# A nanobody against a Nocardioides DUF4333 protein

The target was a DUF4333 domain-containing protein from Nocardioides, possibly a single domain of it.

Target sequence: MRNHGLTLRLATSTGSVLLLGLLTACSATASSVEASELEKHVTDNVTAADGVDLAVECPEDLEAEVDATASCIVDDGEGQTGVRFTTTEVDGEEVSFETVPFLAPETLETALTGQLEEQGFDVSDLACAEELDGVKDETTECTATSQGEEGTIAVTVTEVDGLRVGFSWKVVA

Starting nanobody: QVQLVESGGGLVQAGGSLRLSCAASGFTDSPNLGAWYRQAPGKEREWVAAILSNSKLTKYADSVKGRFTISRDNAKNTVYLQMNSLKPEDTAVYYCYVYDERSYWGQGTQVTVSA

Here is the predicted structure of the unmutated complex.
């Protein structure tokens, strides 16, 4: 997914023109990019594998304020990937944003548990504290317990192709 | 480029001990998982024991618990299987297995336990 620099128009703008030079007024009357528009953006700009329908849910609007974020969840029937929108510029009625795919902690926990079990390790208390951004070489750590021994698992992004985030894992402690 | 070289197999009397070694080369870091499998004549290959790269997370098949110990030396990229209290039922070809992003198999080493 290559969404850098894409721009959406504000959905409703009563008073938005008056707020262009006064960011402090945005909180009272600020326009936003509606969640349905974020969903459309994901649907329009993501290529699914052949025969796969994507389910996209964006529970929140994206505020028209630099550094505001909103996250969507994209489900391809096999797994879930997050897409985080961040407002980068507000220019009159136009809101610019960029997107980053990410793996939520719950998604990582499920995937790692399954992979460890495939290798014969029943794990408990597998916990990943942070999202893993879909940026090559980005790393996070998770913890798990197997048969009373605790381990630390490093997870590293190895490939990003649109919303597909590939990763490797290694027990480091 | 990846090579797994097994050693330490042989003939031993029941009740005896053997130590198998699997030297792994071609990895940039210690492999994430090392394991041993075995296959007796006429039977399916079965998992025996596994160890993760922290050298602490291990697992054993029920048939070998208490008799076999898996260990590893990450400085040498070598995985070991200490086999004690051997029984004729342990007679098999023992295969080294390594997982690090993909699976790798050794050629196998014969262990024969005589009555």
């Amino acid at each position: 997914m290559r969404n850098h620099g894409l721009t959406l128009r504000l959905a409703t703008s009563t008073g938005s023109v008056l707020l262009l030079g006064l960011l402090t007024a945005c909180s009272a009357t600020a326009s936003s990019v509606e969640a349905s528009e974020l969903e459309k953006h994901v649907t329009d700009n993501v290529t699914a594998a052949d025969g796969v329908d994507l389910a996209v849910e964006c529970p929140e609007d994206l505020e028209a304020e630099v550094d505001a974020t909103a996250s969507c969840i994209v489900d391809d029937g096999e797994g879930q990937t997050g897409v985080r929108f961040t407002t980068t510029e507000v220019d009159g009625e136009e809101v610019s944003f960029e997107t980053v795919p990410f793996l939520a902690p719950e998604t990582l926990e499920t995937a790692l548990t399954g992979q460890l079990e495939e290798q014969g390790f029943d794990v408990s208390d597998l916990a990943c504290a942070e999202e893993l951004d879909g940026v090559k070489d980005e790393t996070t750590e998770c913890t798990a317990t197997s048969q009373g021994e605790e381990g630390t698992i490093a997870v590293t992004v190895t490939e990003v192709d649109g919303l597909r985030v590939g990763f490797s894992w290694k027990v480091v402690a | 480029q990846v090579q797994l070289v097994e050693s330490g197999g042989g003939l031993v009397q029941a009740g005896g001990s053997l130590r198998l070694s699997c030297a792994a080369s071609g990895f940039t870091d210690s492999p994430n998982l090392g394991a041993w499998y075995r296959q007796a004549p006429g039977k399916e290959r079965e998992w025996v024991a596994a160890i993760l790269s922290n050298s602490k997370l291990t697992k054993y098949a029920d048939s070998v618990k208490g008799r076999f110990t898996i260990s590893r030396d990450n400085a040498k990229n070598t995985v070991y299987l200490q086999m004690n209290s051997l029984k004729p039922e342990d007679t098999a070809v023992y295969y080294c297995y390594v997982y690090d992003e993909r699976s790798y198999w050794g050629q196998g080493t014969q262990v024969t336990v005589s009555a």

All structures and effects on binding described here came from computational prediction rather than laboratory tests. Numbering is sequential along each chain, not by an antibody scheme, and every substitution was made in the binder.

The starting design lay along a target strand containing Trp169, Lys170 and Val171. In CDR1, Asn32 hydrogen-bonded to that strand's backbone. In CDR2, Leu52 rested against the target's Phe121 and Val171, while Lys59 paired with its Asp122. In CDR3, Tyr99 met the target's Trp169 and Asp100 formed a salt bridge with its Lys170. Each variant was built on, and compared with, the best design so far, called the working design.

## Asn54 to Lys, Ser55 to Pro and Arg102 to Gly

Carrying these substitutions, the nanobody was predicted to bind more strongly, and they were kept. In CDR2, Lys54 still touched the target's Val171 and Ala173 but traded a backbone hydrogen bond at Ala173 for one at Glu150. Positions 55 and 102 made no steady contact. Elsewhere, binder Tyr99 gained a bond to the target's Trp169 backbone and the salt bridge to target Asp122 was among the losses, so no single cause stood out.

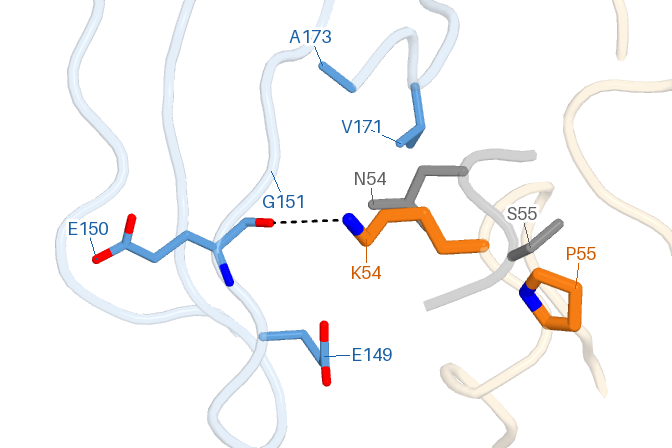
Asn54 to Lys and Ser55 to Pro near target Glu150, Val171 and Ala173, with old side chains gray, new ones orange and target residues blue. Here and below, any dashes link polar atoms that lie close in one sampled model; the description keeps to bonds found in a majority of the models.

## Ser53 to Ala, Lys54 to Ala and Tyr99 to Arg

Against the target, this combination made for a far worse predicted binder, with no reliable placement. The three original residues had bonded to the target's backbone at Val171, Glu150 and Trp169, respectively. Alanine side chains cannot hydrogen-bond and arginine lacks an aromatic ring, so several losses may have compounded.

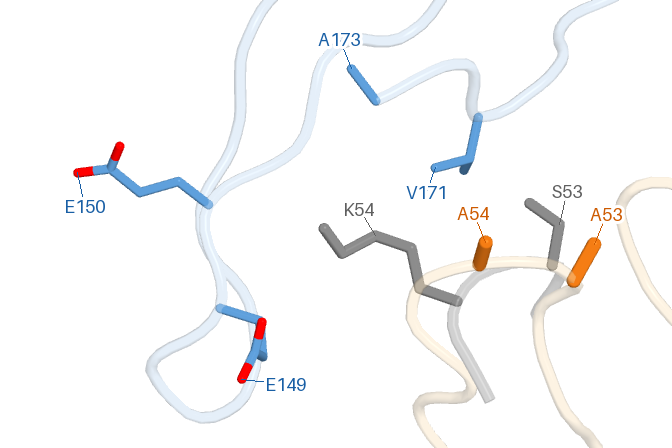
Ser53 to Ala and Lys54 to Ala, overlaid on the earlier pose near target Glu150 and Val171.

## Glu101 to Gly and Ser103 to Asp

This CDR3 pair was judged beneficial in the prediction and joined the working design. Position 101 only grazed the target's Ser168 before and after, and position 103 made no steady contact, leaving the gain unexplained.

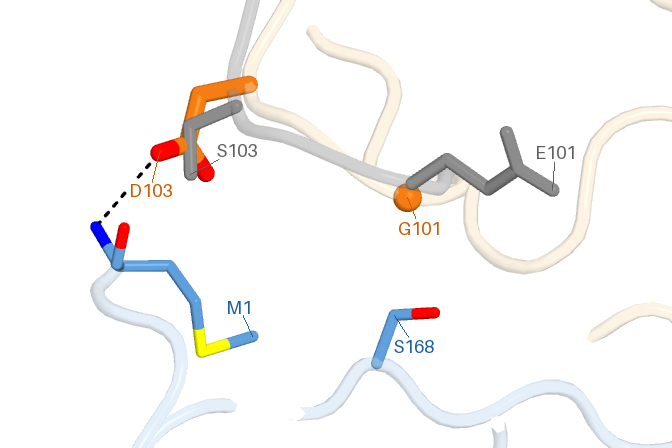
Glu101 to Gly and Ser103 to Asp, with target Met1 and Ser168.

## Leu52 to Tyr and Ser53 to Phe

With these aromatic residues in CDR2, predicted binding fell sharply and the pose became uncertain. Leu52 had nestled among the target's Phe121, Trp169 and Val171, a hydrophobic patch that two added rings may have crowded.

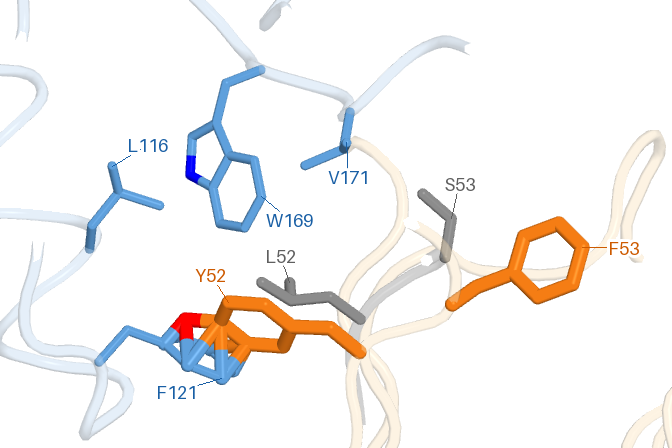
Leu52 to Tyr and Ser53 to Phe beside target Phe121, Trp169 and Val171.

## Ser53 to Gly and Tyr99 to Phe

Carrying this pair, the nanobody was expected to bind far more weakly and could not be placed with confidence. Both substitutions removed hydroxyls from residues that had bonded to the target's backbone, at Val171 and Trp169. Either loss could have mattered.

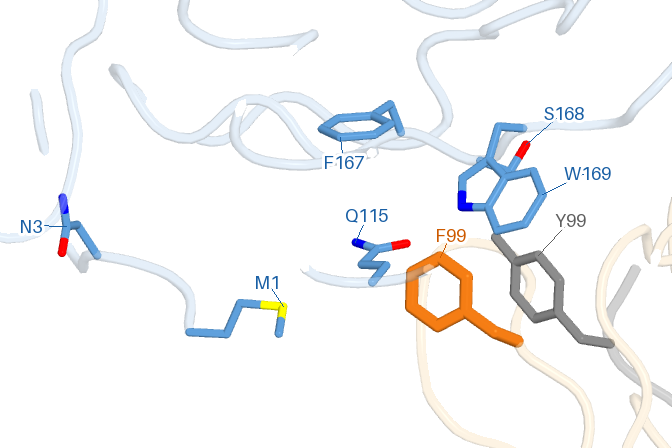
Tyr99 to Phe near target Ser168 and Trp169.

## Tyr97 to Val and Asp103 to Asn

These CDR3 substitutions made for a much poorer modelled binder, without a dependable pose. Tyr97 had only brushed the target's Gln119 and Asp103 had no steady partner, so the contacts did not explain the drop.

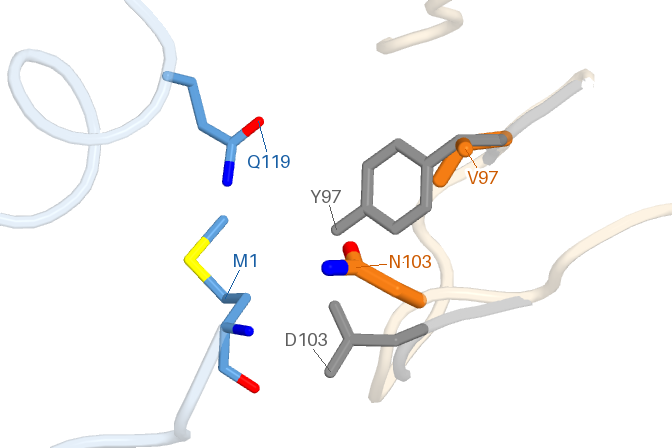
Tyr97 to Val and Asp103 to Asn, overlaid on the earlier pose with target Met1 and Gln119.

## Asn32 to Tyr, Thr58 to Ser and Asp100 to Glu

The computed verdict on this set was strongly detrimental, and no convincing complex emerged. Asn32 had bonded to the target's backbone at Trp169 and Val171, a role suited to a compact amide and probably hard for tyrosine to fill. The other changes were milder but also involved contacts: Thr58 had bonded through its backbone to target Gln147, and Asp100 had paired with target Lys170.

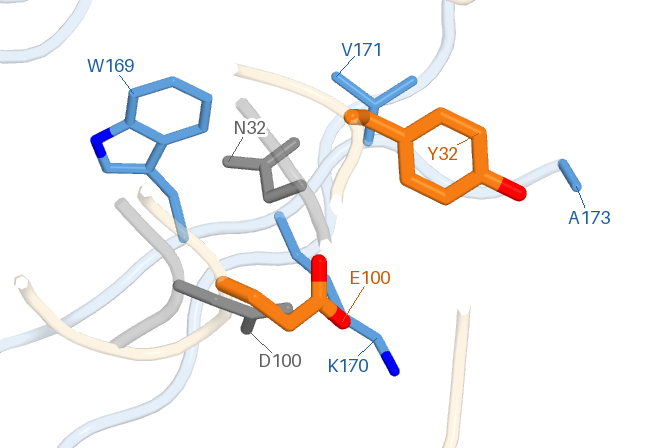
Asn32 to Tyr and Asp100 to Glu beside target Trp169, Lys170 and Val171.

## Leu33 to Phe and Gly101 to Ser

With this pair, predicted binding dropped steeply and the binder's placement was unresolved. Leu33 had lain against the target's Gln119 and Phe121, where a ring may not have fitted. Replacing Gly101, marginally in contact with target Ser168, could also have restricted CDR3.

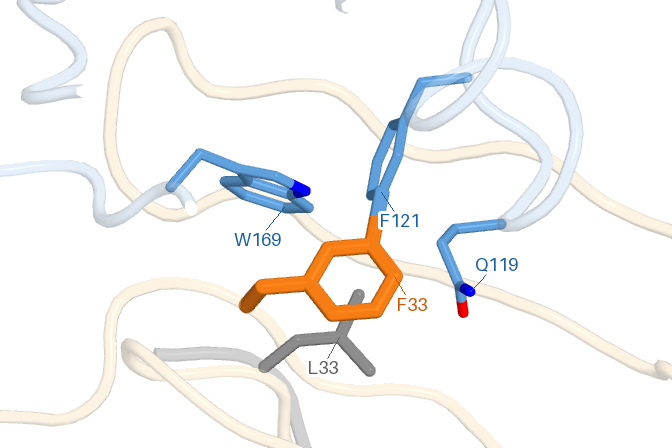
Leu33 to Phe near target Gln119, Phe121 and Trp169.

## Asn32 to Tyr, Leu52 to Ile and Asp100 to Gln

Carrying these substitutions, the binder was predicted to be far weaker and had no trustworthy pose. The amide at 32 was again lost, isoleucine reshaped the side chain facing target Phe121, and glutamine lacked the charge to pair with target Lys170. Their separate effects were unknown.

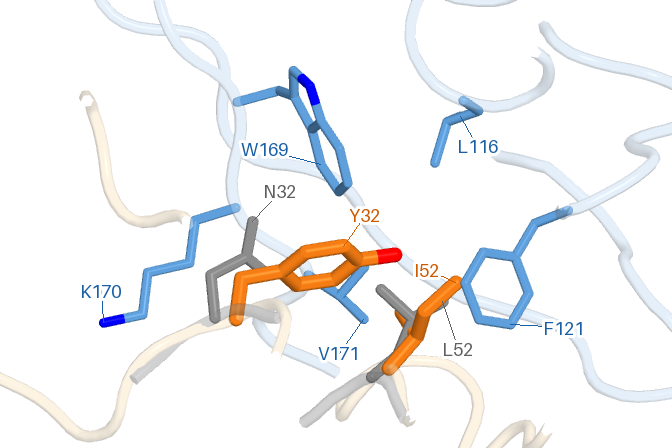
Asn32 to Tyr and Leu52 to Ile, overlaid on the earlier pose near target Phe121, Trp169 and Val171.

## Lys54 to Val and Gly101 to Glu

This pair made for a worse predicted binder. The shorter Val54 kept contact with the target's Ala173 but not Val171, while the restored Glu101 leaned on target Ser168. Framework residues Tyr37 and Trp47 gained contacts with target Gln119, but binder Thr58 lost its bond to target Gln147, suggesting a small shift in seating.

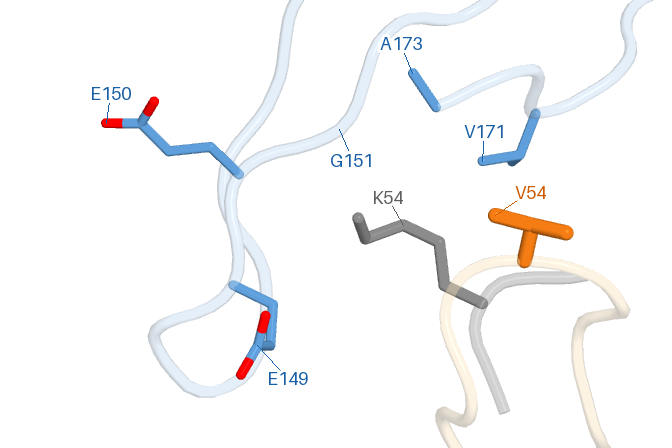
Lys54 to Val near target Val171 and Ala173.

## Pro31 to Ile, Ser53 to Gly and Lys56 to Asp

The prediction rated this set beneficial, and it was carried forward. Position 31 stayed without a steady contact, Gly53 gave up the bond to target Val171, and Asp56 lost the salt bridge to target Glu149. Binder Leu57 newly reached target Phe121, which may have compensated. Because glycine was tolerated here, Tyr99 to Phe became the likelier cause of the earlier loss with Gly53, though the backgrounds differed.

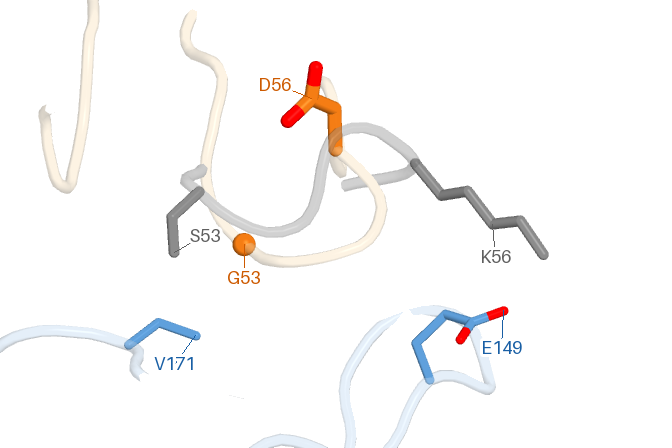
Ser53 to Gly and Lys56 to Asp near target Glu149 and Val171.

## Asp29 to Gln, Lys59 to Trp and Asp100 to Trp

With these substitutions, modelled binding was down heavily and no credible pose remained. They removed two acidic groups near the target's Lys170, including its salt-bridge partner. Tryptophan may also have been too bulky where Lys59 had met target Gly120 and Phe121.

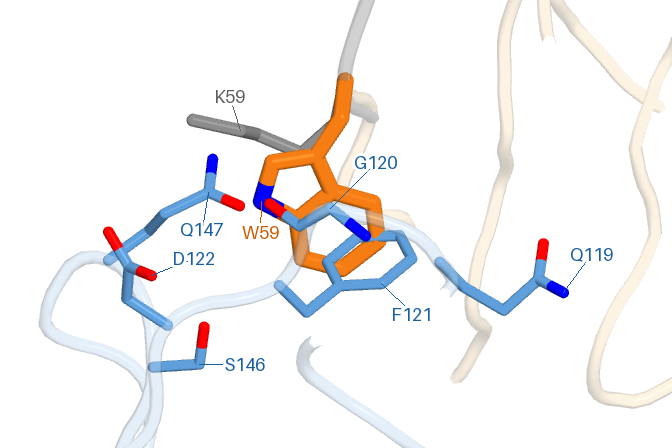
Lys59 to Trp, overlaid on the earlier pose near target Gly120 and Phe121.

## Ile51 to Tyr, Leu57 to Gly and Asp100 to Arg

Carrying this set, the nanobody was expected to bind far less well, and its position was uncertain. Ile51 had been peripheral, but Leu57 had spanned the target's Phe121, Ser146, Gln147 and Glu149, a surface glycine could hardly cover. Arg100 may also have repelled target Lys170.

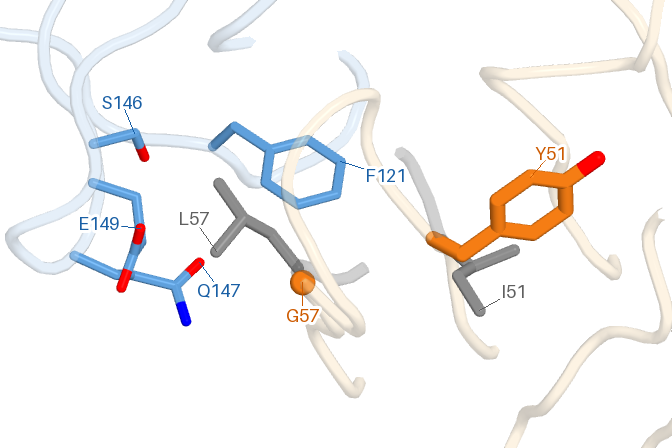
Ile51 to Tyr and Leu57 to Gly, overlaid on the earlier pose near target Phe121, Gln147 and Glu149.

## Lys59 to Thr

Lys59 to Thr made for a better predicted binder and was retained. Threonine preserved the contacts with target Gly120 and Phe121 and added a hydrogen bond to the Gly120 backbone. With the salt bridge to target Asp122 already gone, a short hydroxyl-bearing side chain apparently suited this loop better than a long, charged one.

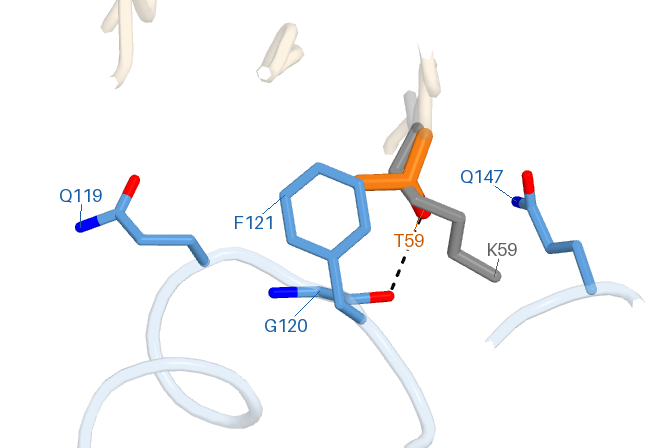
Lys59 to Thr beside target Gly120 and Phe121.

## Gly53 to Arg

Gly53 to Arg was computed to be inconsequential and was not kept. Where glycine had skimmed target Val171, arginine bonded to its backbone and lay against it and Lys170. Repulsion from that lysine may have offset the new contacts.

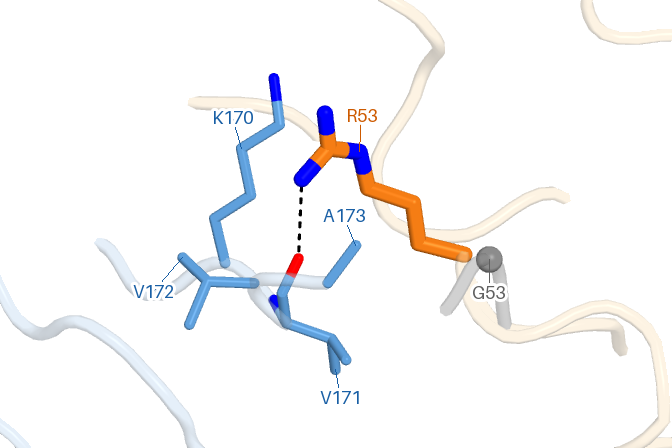
Gly53 to Arg beside target Lys170 and Val171.

## Lys54 to Met

With Lys54 to Met, predicted binding stayed about level, and lysine remained. Both side chains made only glancing contact around target Val171 and Ala173, suggesting that the charge mattered little by this stage.

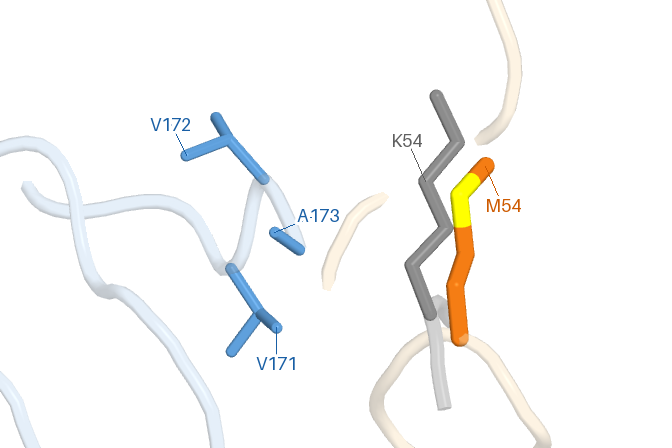
Lys54 to Met near target Val171, Val172 and Ala173.

## Leu57 to Ile

Carrying Leu57 to Ile, the binder was predicted to be little different, so leucine stayed. Isoleucine lost target Ser146 and Gln147 but kept Phe121 and Glu149, which seemed sufficient.

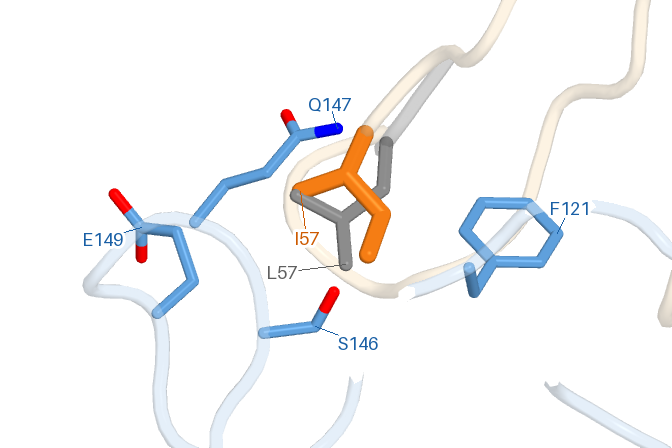
Leu57 to Ile among target Phe121, Ser146, Gln147 and Glu149.

## Asp29 to Met

Asp29 to Met left the modelled binding essentially unchanged and was not adopted. Either residue sat at the fringe of target Lys170, so the negative charge at 29 appeared dispensable.

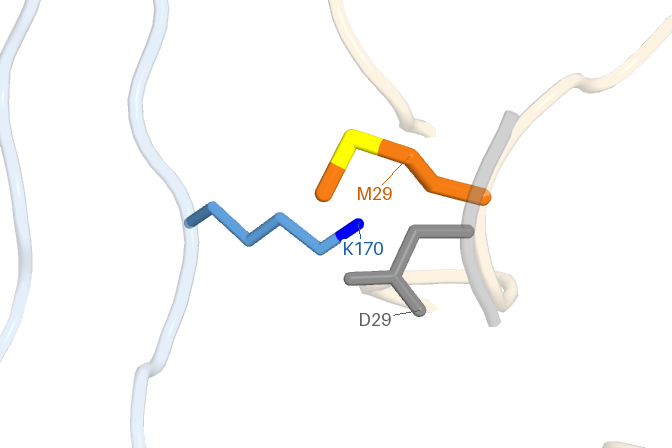
Asp29 to Met near target Lys170.

## What the target favors

The best design was the Lys59 to Thr variant, which also carried Ile31, Gly53, Lys54, Pro55, Asp56, Gly101, Gly102 and Asp103. It was predicted to bind far better than the starting design, with a confidently modelled interface.

Final nanobody: QVQLVESGGGLVQAGGSLRLSCAASGFTDSINLGAWYRQAPGKEREWVAAILGKPDLTTYADSVKGRFTISRDNAKNTVYLQMNSLKPEDTAVYYCYVYDGGDYWGQGTQVTVSA

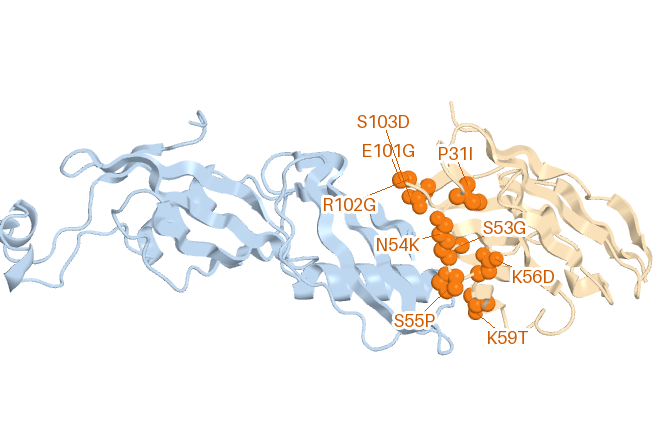
The final complex, with the target pale blue, the binder pale orange and side chains differing from the start as orange spheres.

The predictions favored a binder that hydrogen-bonded to the target's backbone and covered its hydrophobic patch. Along the target's Trp169 to Val171 strand, that meant a compact amide at binder position 32, tyrosine at 99 and aspartate at 100 facing Lys170. Around the target's Phe121, it meant leucine at 52, leucine or isoleucine at 57, and a small hydrogen-bonding residue at 59, where threonine gave the only gain traced to a single substitution. Binder positions 29, 53 and 54 allowed some variety.

The predictions argued against bulky aromatics at 32, 33, 52 and 59, against stripping the side chain from 57, and against replacing Tyr97, Tyr99 or Asp100. These cautions all came from combined substitutions, so none was established for one position alone.